A phenylalanine sits amid the aliphatic and charged side chains of a largely helical site on the target, the putative bacterial mRNA interferase YoeB.

Target sequence: MIFDINVIEDLTQWSKSEPRLVKKVFELITDIQKHPFDGIGKPEGLKHQYKGCWSRRITDEHRLIYKVLSDGDIFVLSVYGHYDQ

Starting minibinder, 74 residues: MPFTPSAVRRAIRLIRNIAELDGDGVSEDEVDEEIAELRRSVARARTLREGQAAIFRALFRVYRRVEAEARRRQ

That phenylalanine, target F26, meets I18 from helix 1 of the binder and L59, F60 and Y63 from helix 3. Each mutant is compared with the parent sequence, meaning the best design up to that point. All structures and binding outcomes are computational estimates, and none has been measured.

## Mutant 1: L21R, F56V, L59W

Binder L21, in a loop, rests against target P19 and K23. On helix 3, F56 contacts target M1, F3 and I29, and L59 contacts target F26. With all three replaced, predicted affinity falls sharply, and the mutations are dropped. No reliable bound arrangement emerges. Arginine may repel target K23, or tryptophan may crowd F26, but the effects cannot be separated.

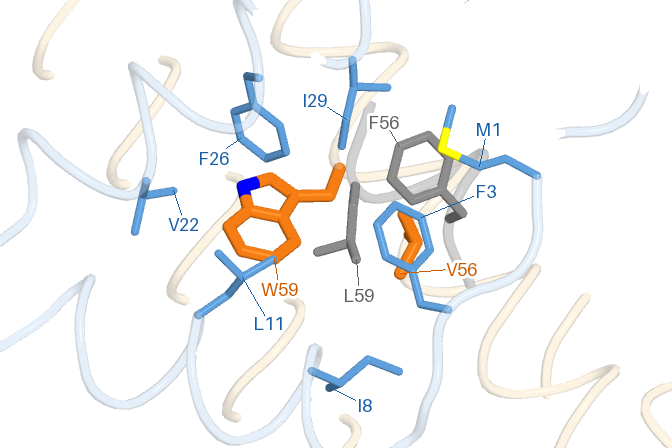
Binder F56V and L59W near target M1, F3, F26 and I29, with old side chains in gray, new ones in orange and target residues in blue. Throughout, dashed lines are the polar contacts of just the one model drawn; some don't hold up in repeat predictions, and the text doesn't count them.

## Mutant 2: N17Y, F60I

Binder N17 hydrogen bonds to target S15 from helix 1, while F60 lies against target F26 and T30. The mutant is a far poorer predicted binder, so the parent sequence stays. Its placement on the target is uncertain. Tyrosine is plausibly too long to reproduce the asparagine's hydrogen bond, although F60I may also contribute.

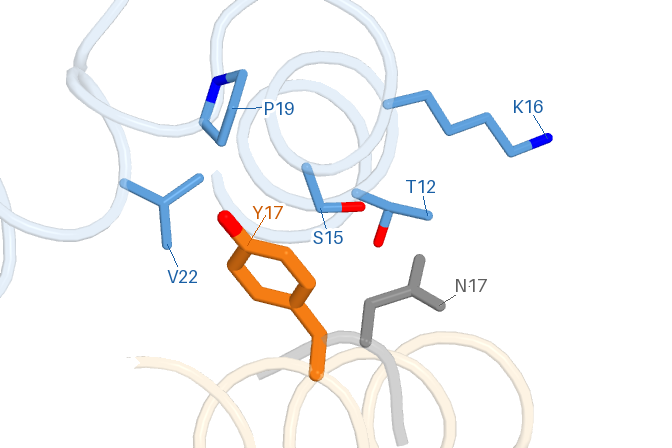
Binder N17Y with target T12, S15, K16, P19 and V22.

## Mutant 3: R49I, I55Y

On binder helix 3, R49 touches target I2 and forms salt bridges with D71 and D73, and I55 contacts target F3. This pair of mutations comes out far behind in the prediction and is discarded. There is no dependable complex to inspect. Isoleucine cannot form salt bridges and tyrosine needs more room than isoleucine, so either change could be responsible.

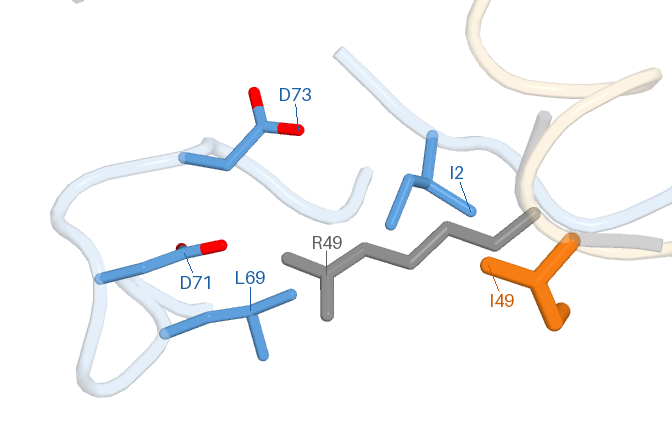
Binder R49I, laid onto the parent's pose, with target I2, L69, D71 and D73.

## Mutant 4: D22R, Q52F, Y63L

Binder loop residue D22 forms a salt bridge with target K23. Q52 lies against target I2 and F3 and hydrogen bonds to the F3 backbone, while Y63 contacts target F26. Together the mutations are expected to hurt greatly, and none is kept. The binder has no well-defined position in the model. Arginine would put like charge beside K23, phenylalanine cannot make the backbone hydrogen bond, and leucine offers F26 less surface, all possible causes.

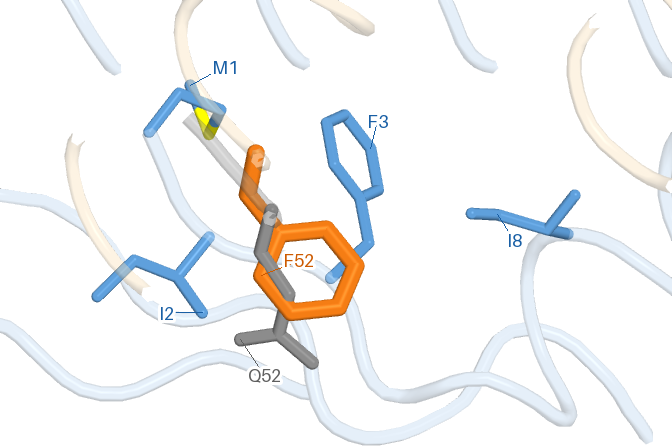
Binder Q52F with target M1, I2, F3 and I8.

## Mutant 5: L59F, F60G

Binder L59 and F60 both contact target F26, and F60 also reaches target T30. Predicted affinity falls, leaving the parent sequence in place. F59 still meets F26, but G60 makes no lasting contact, and binder I55 loses target F3. Glycine removes packing surface and tends to destabilize helices, which may explain the decline, as may the extra bulk at position 59.

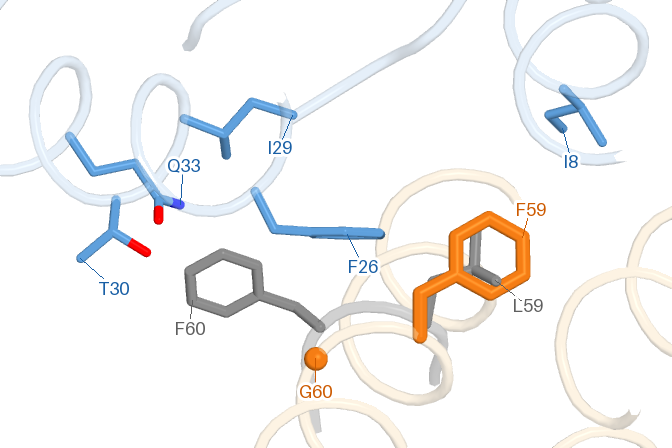
Binder L59F and F60G with target I8, F26, I29, T30 and Q33.

## Mutant 6: L21H, Q52V

Binder L21 covers target P19 and K23, and Q52 sits beside target I2 while bonding to the F3 backbone. The prediction puts this mutant far behind, and it is set aside. No trustworthy binding mode is found. Valine cannot supply the glutamine's hydrogen bond, and histidine is a more polar partner for proline than leucine is. Both positions also changed in earlier large losses, though neither is tested alone.

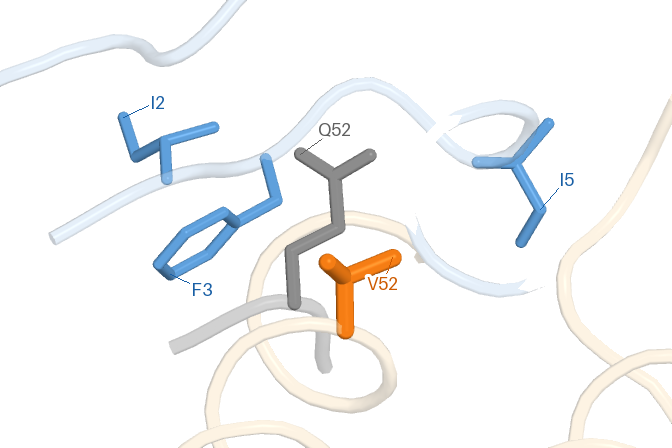
Binder Q52V with target I2, F3 and I5.

## Mutant 7: R13E, D24G

Binder R13, on helix 1, contacts target T12, whereas loop residue D24 has no consistent partner on the target. The mutant is a better predicted binder and becomes the parent sequence. E13 keeps the T12 contact and adds a salt bridge with target K16. Binder R10 also gains packing and a backbone hydrogen bond with T12. Replacing a positive charge with a negative one near a lysine is the likely benefit, though glycine may help the loop.

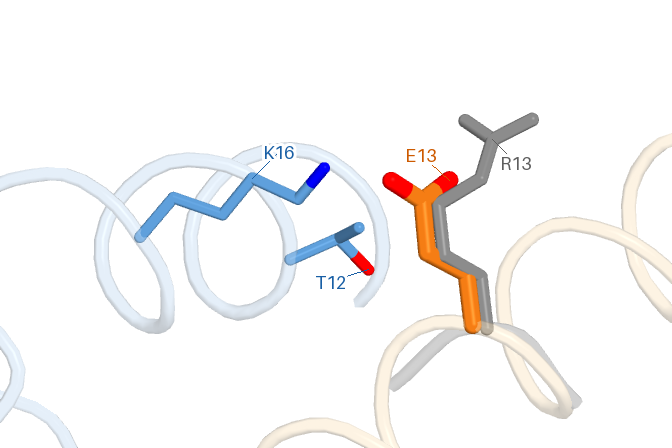
Binder R13E with target T12 and K16.

## Mutant 8: T4S, A7L

Binder T4, in the loop before helix 1, makes no regular target contact, and A7 only grazes target I5. Predicted affinity rises, and both mutations are carried forward. S4 remains unengaged, while L7 now reaches target I8. The longer aliphatic side chain probably covers hydrophobic surface that alanine leaves open, although its effect is not isolated from T4S.

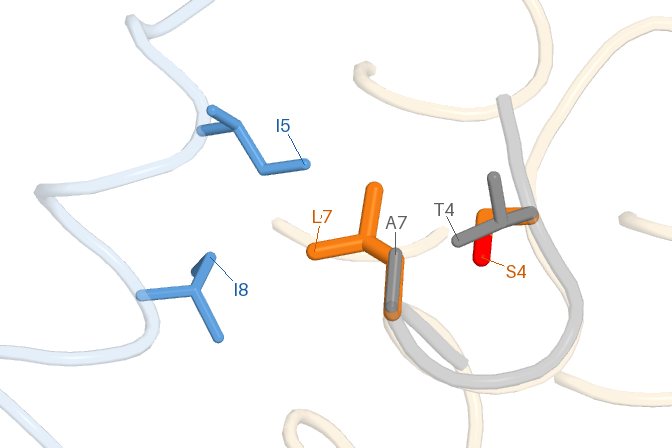
Binder A7L and T4S with target I5 and I8.

## Mutant 9: A53E

Binder A53, on helix 3, makes only glancing contact with target M1. The mutant comes out about level in the prediction and is not adopted. E53 lies close to the like-charged target D73. The position seems open enough to accept a longer side chain, but an acid finds no favorable partner there.

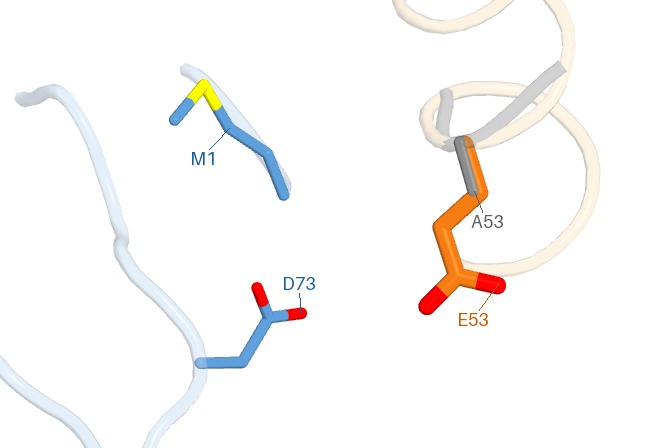
Binder A53E with target M1 and D73.

## Mutant 10: E13D, L59A

Binder E13 contacts target T12 and pairs with K16, while L59 leans on target F26. Predicted affinity is essentially unchanged, so the parent sequence stands. The shorter D13 loses the salt bridge and only brushes T12, but A59 still contacts F26. Binder I55 gains target I8, while binder R10 and F60 lose their packing with target T12 and T30, respectively. Repacking may offset the losses, and the K16 salt bridge appears dispensable in this setting.

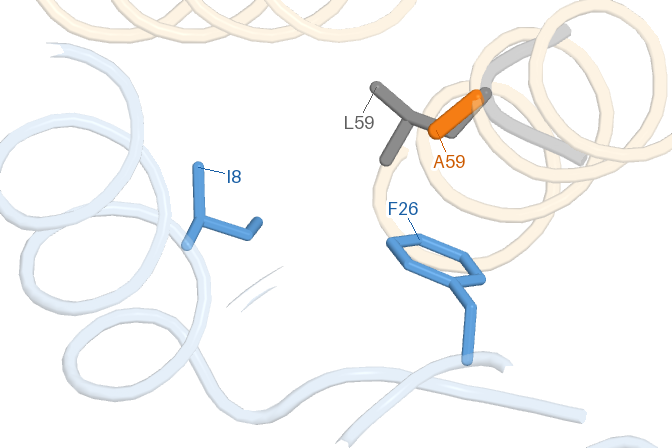
Binder L59A with target I8 and F26.

## Mutant 11: F56G

In the current parent sequence, binder F56 projects from helix 3 against target M1, F3, F26 and I29. Removing its side chain is expected to help, and F56G is retained. G56 only skims M1 and F3. Binder L7 and L48 gain contact with target I5, and L21 with target K23. Meanwhile, binder R10 and L14 lose packing with target T12, and R49 loses its salt bridge with target D71.

The contacts alone do not clearly explain the gain. One possibility is that losing the ring lets the helices settle more favorably against the target. The earlier F56V came with other mutations, so it does not test this idea.

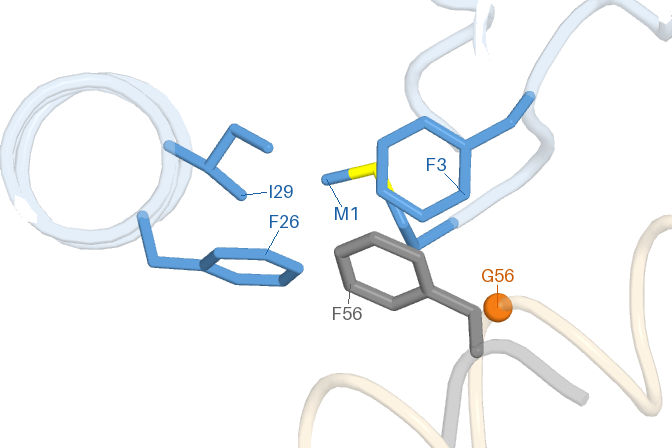
Binder F56G with target M1, F3, F26 and I29.

## Mutant 12: L14H

Binder L14, on helix 1, sits against target L11. This single mutation gives a far poorer predicted binder and is rejected. H14 contacts target L11, T12 and S15 and hydrogen bonds to T12, and binder R10 regains packing with T12. However, binder I18 loses target V22, and F60 loses target I29. A polar ring in this hydrophobic seam probably costs more to bury than its hydrogen bond repays, and it may shift the surrounding packing.

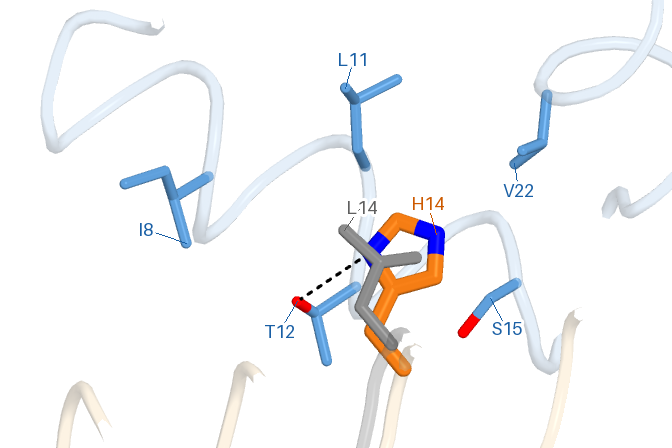
Binder L14H with target I8, L11, T12, S15 and V22.

## Mutant 13: F3I, E33D, Y63W

The binder's own F3, in a loop, and E33, on helix 2, have no persistent target contacts, while Y63 touches target F26. The mutant comes out ahead in the prediction, and all three mutations enter the parent sequence. I3 and D33 still do not engage the target, but W63 spreads across target K23, F26 and E27 and hydrogen bonds to T30. Binder A53 gains target I2, and F60 gives up target F26. The indole, with its broad face and NH donor, is the likeliest source of the gain, though it is not tested alone.

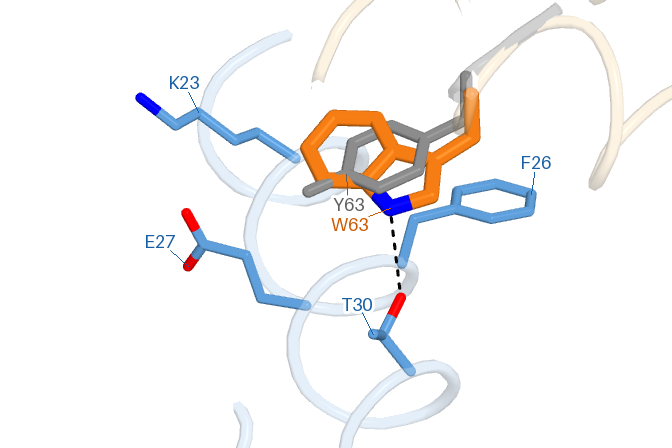
Binder Y63W with target K23, F26, E27 and T30.

## Mutant 14: L59M, F60V

Binder L59 now contacts target F3 and F26, and F60 lies along target I29, T30 and Q33. The mutations are expected neither to help nor to hurt appreciably, and they are not kept. M59 preserves the leucine's partners, whereas V60 contacts target M1 instead. Binder R64 gains a hydrogen bond to target Q33, while I18 loses target V22 and A53 loses target I2. These positions seem to tolerate other hydrophobic side chains by trading contacts.

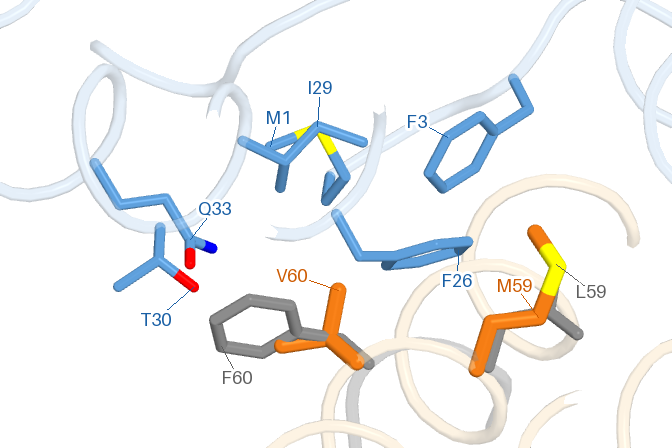
Binder F60V and L59M with target M1, F3, F26, I29, T30 and Q33.

## Mutant 15: A70R

Binder A70, near the end of helix 3, has no sustained contact with the target. Predicted affinity stays about the same, and the parent sequence keeps alanine. R70 approaches the like-charged target K23 without making a favorable contact. At this peripheral position, solvent may soften the repulsion.

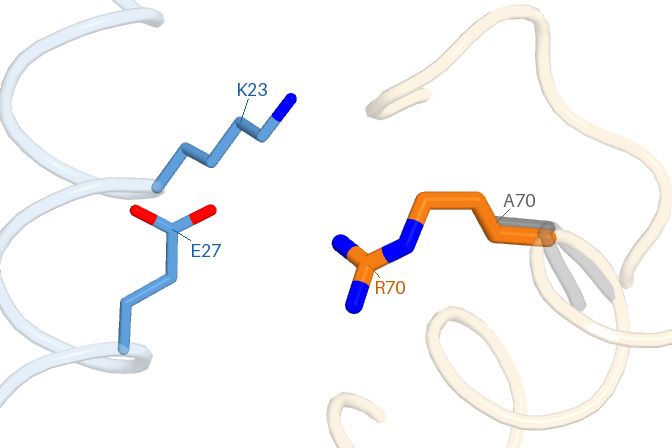
Binder A70R with target K23 and E27.

## Mutant 16: R10Q, R49L

Binder R10 has a backbone hydrogen bond with target T12, and R49 rests on target I2 and F75. The mutant is a comparable predicted binder and does not replace the parent sequence. Q10 keeps the hydrogen bond and adds packing with target E9 and T12. L49 retains I2 but not F75, and binder Q52 loses its I2 contact. Neither positive charge appears essential here. This hints that I55Y contributes to the loss in mutant 3, although both the parent sequence and the replacement at position 49 differ.

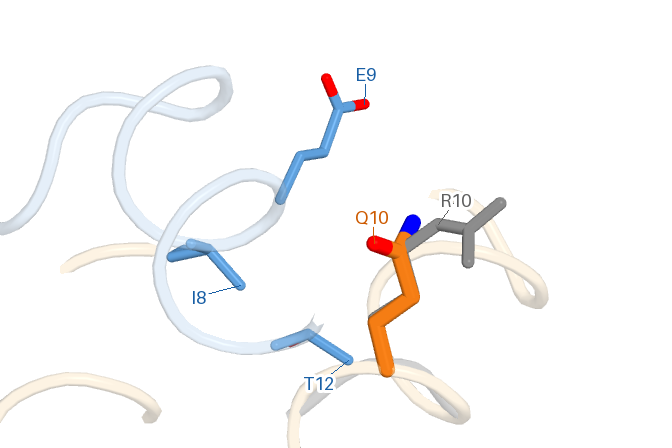
Binder R10Q with target I8, E9 and T12.

## Final design and preferences of the site

The best design is mutant 13, which carries F3I, T4S, A7L, R13E, D24G, E33D, F56G and Y63W. It is a far better predicted binder than the starting design, and its interface is modelled with confidence.

Final sequence: MPISPSLVRRAIELIRNIAELDGGGVSEDEVDDEIAELRRSVARARTLREGQAAIGRALFRVWRRVEAEARRRQ

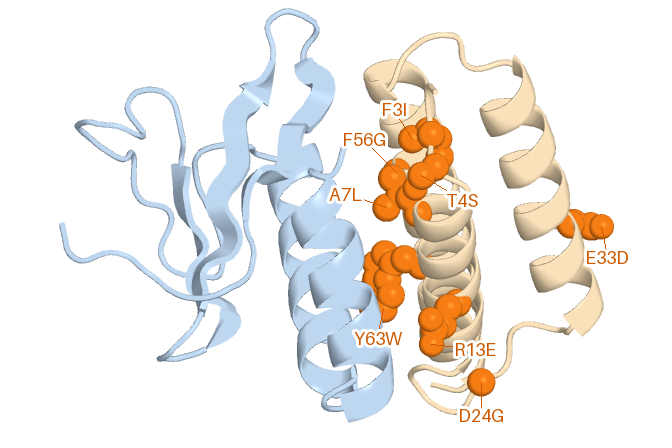
The whole final complex, with the target in pale blue, the binder in pale orange and side chains that differ from the start as orange spheres.

The predictions favor an aliphatic face along binder helix 1 and the following loop: L7 against target I5 and I8, L14 against L11, I18 against V22 and F26, and L21 against P19 and K23. On helix 3, they favor tryptophan at position 63, covering target F26 and bonding to T30, and glycine over phenylalanine at 56. Binder positions 59 and 60 accept several nonpolar side chains, and 49 can meet target I2 with either arginine or leucine.

Around this core, the favored design pairs binder E13 with target K16 and D22 with target K23, although the former salt bridge can be lost without an evident penalty. It also keeps amides at binder N17 and Q52, which hydrogen bond to target S15 and the F3 backbone.

The clearest change to avoid is histidine in place of binder L14. On weaker evidence from combined mutations, the predictions also disfavor replacing N17, L21, D22 or Q52, placing aromatic rings at 55 or 59, and putting glycine at 60. Adding like charges beside target D73 or K23, from binder positions 53 or 70, brings no predicted benefit.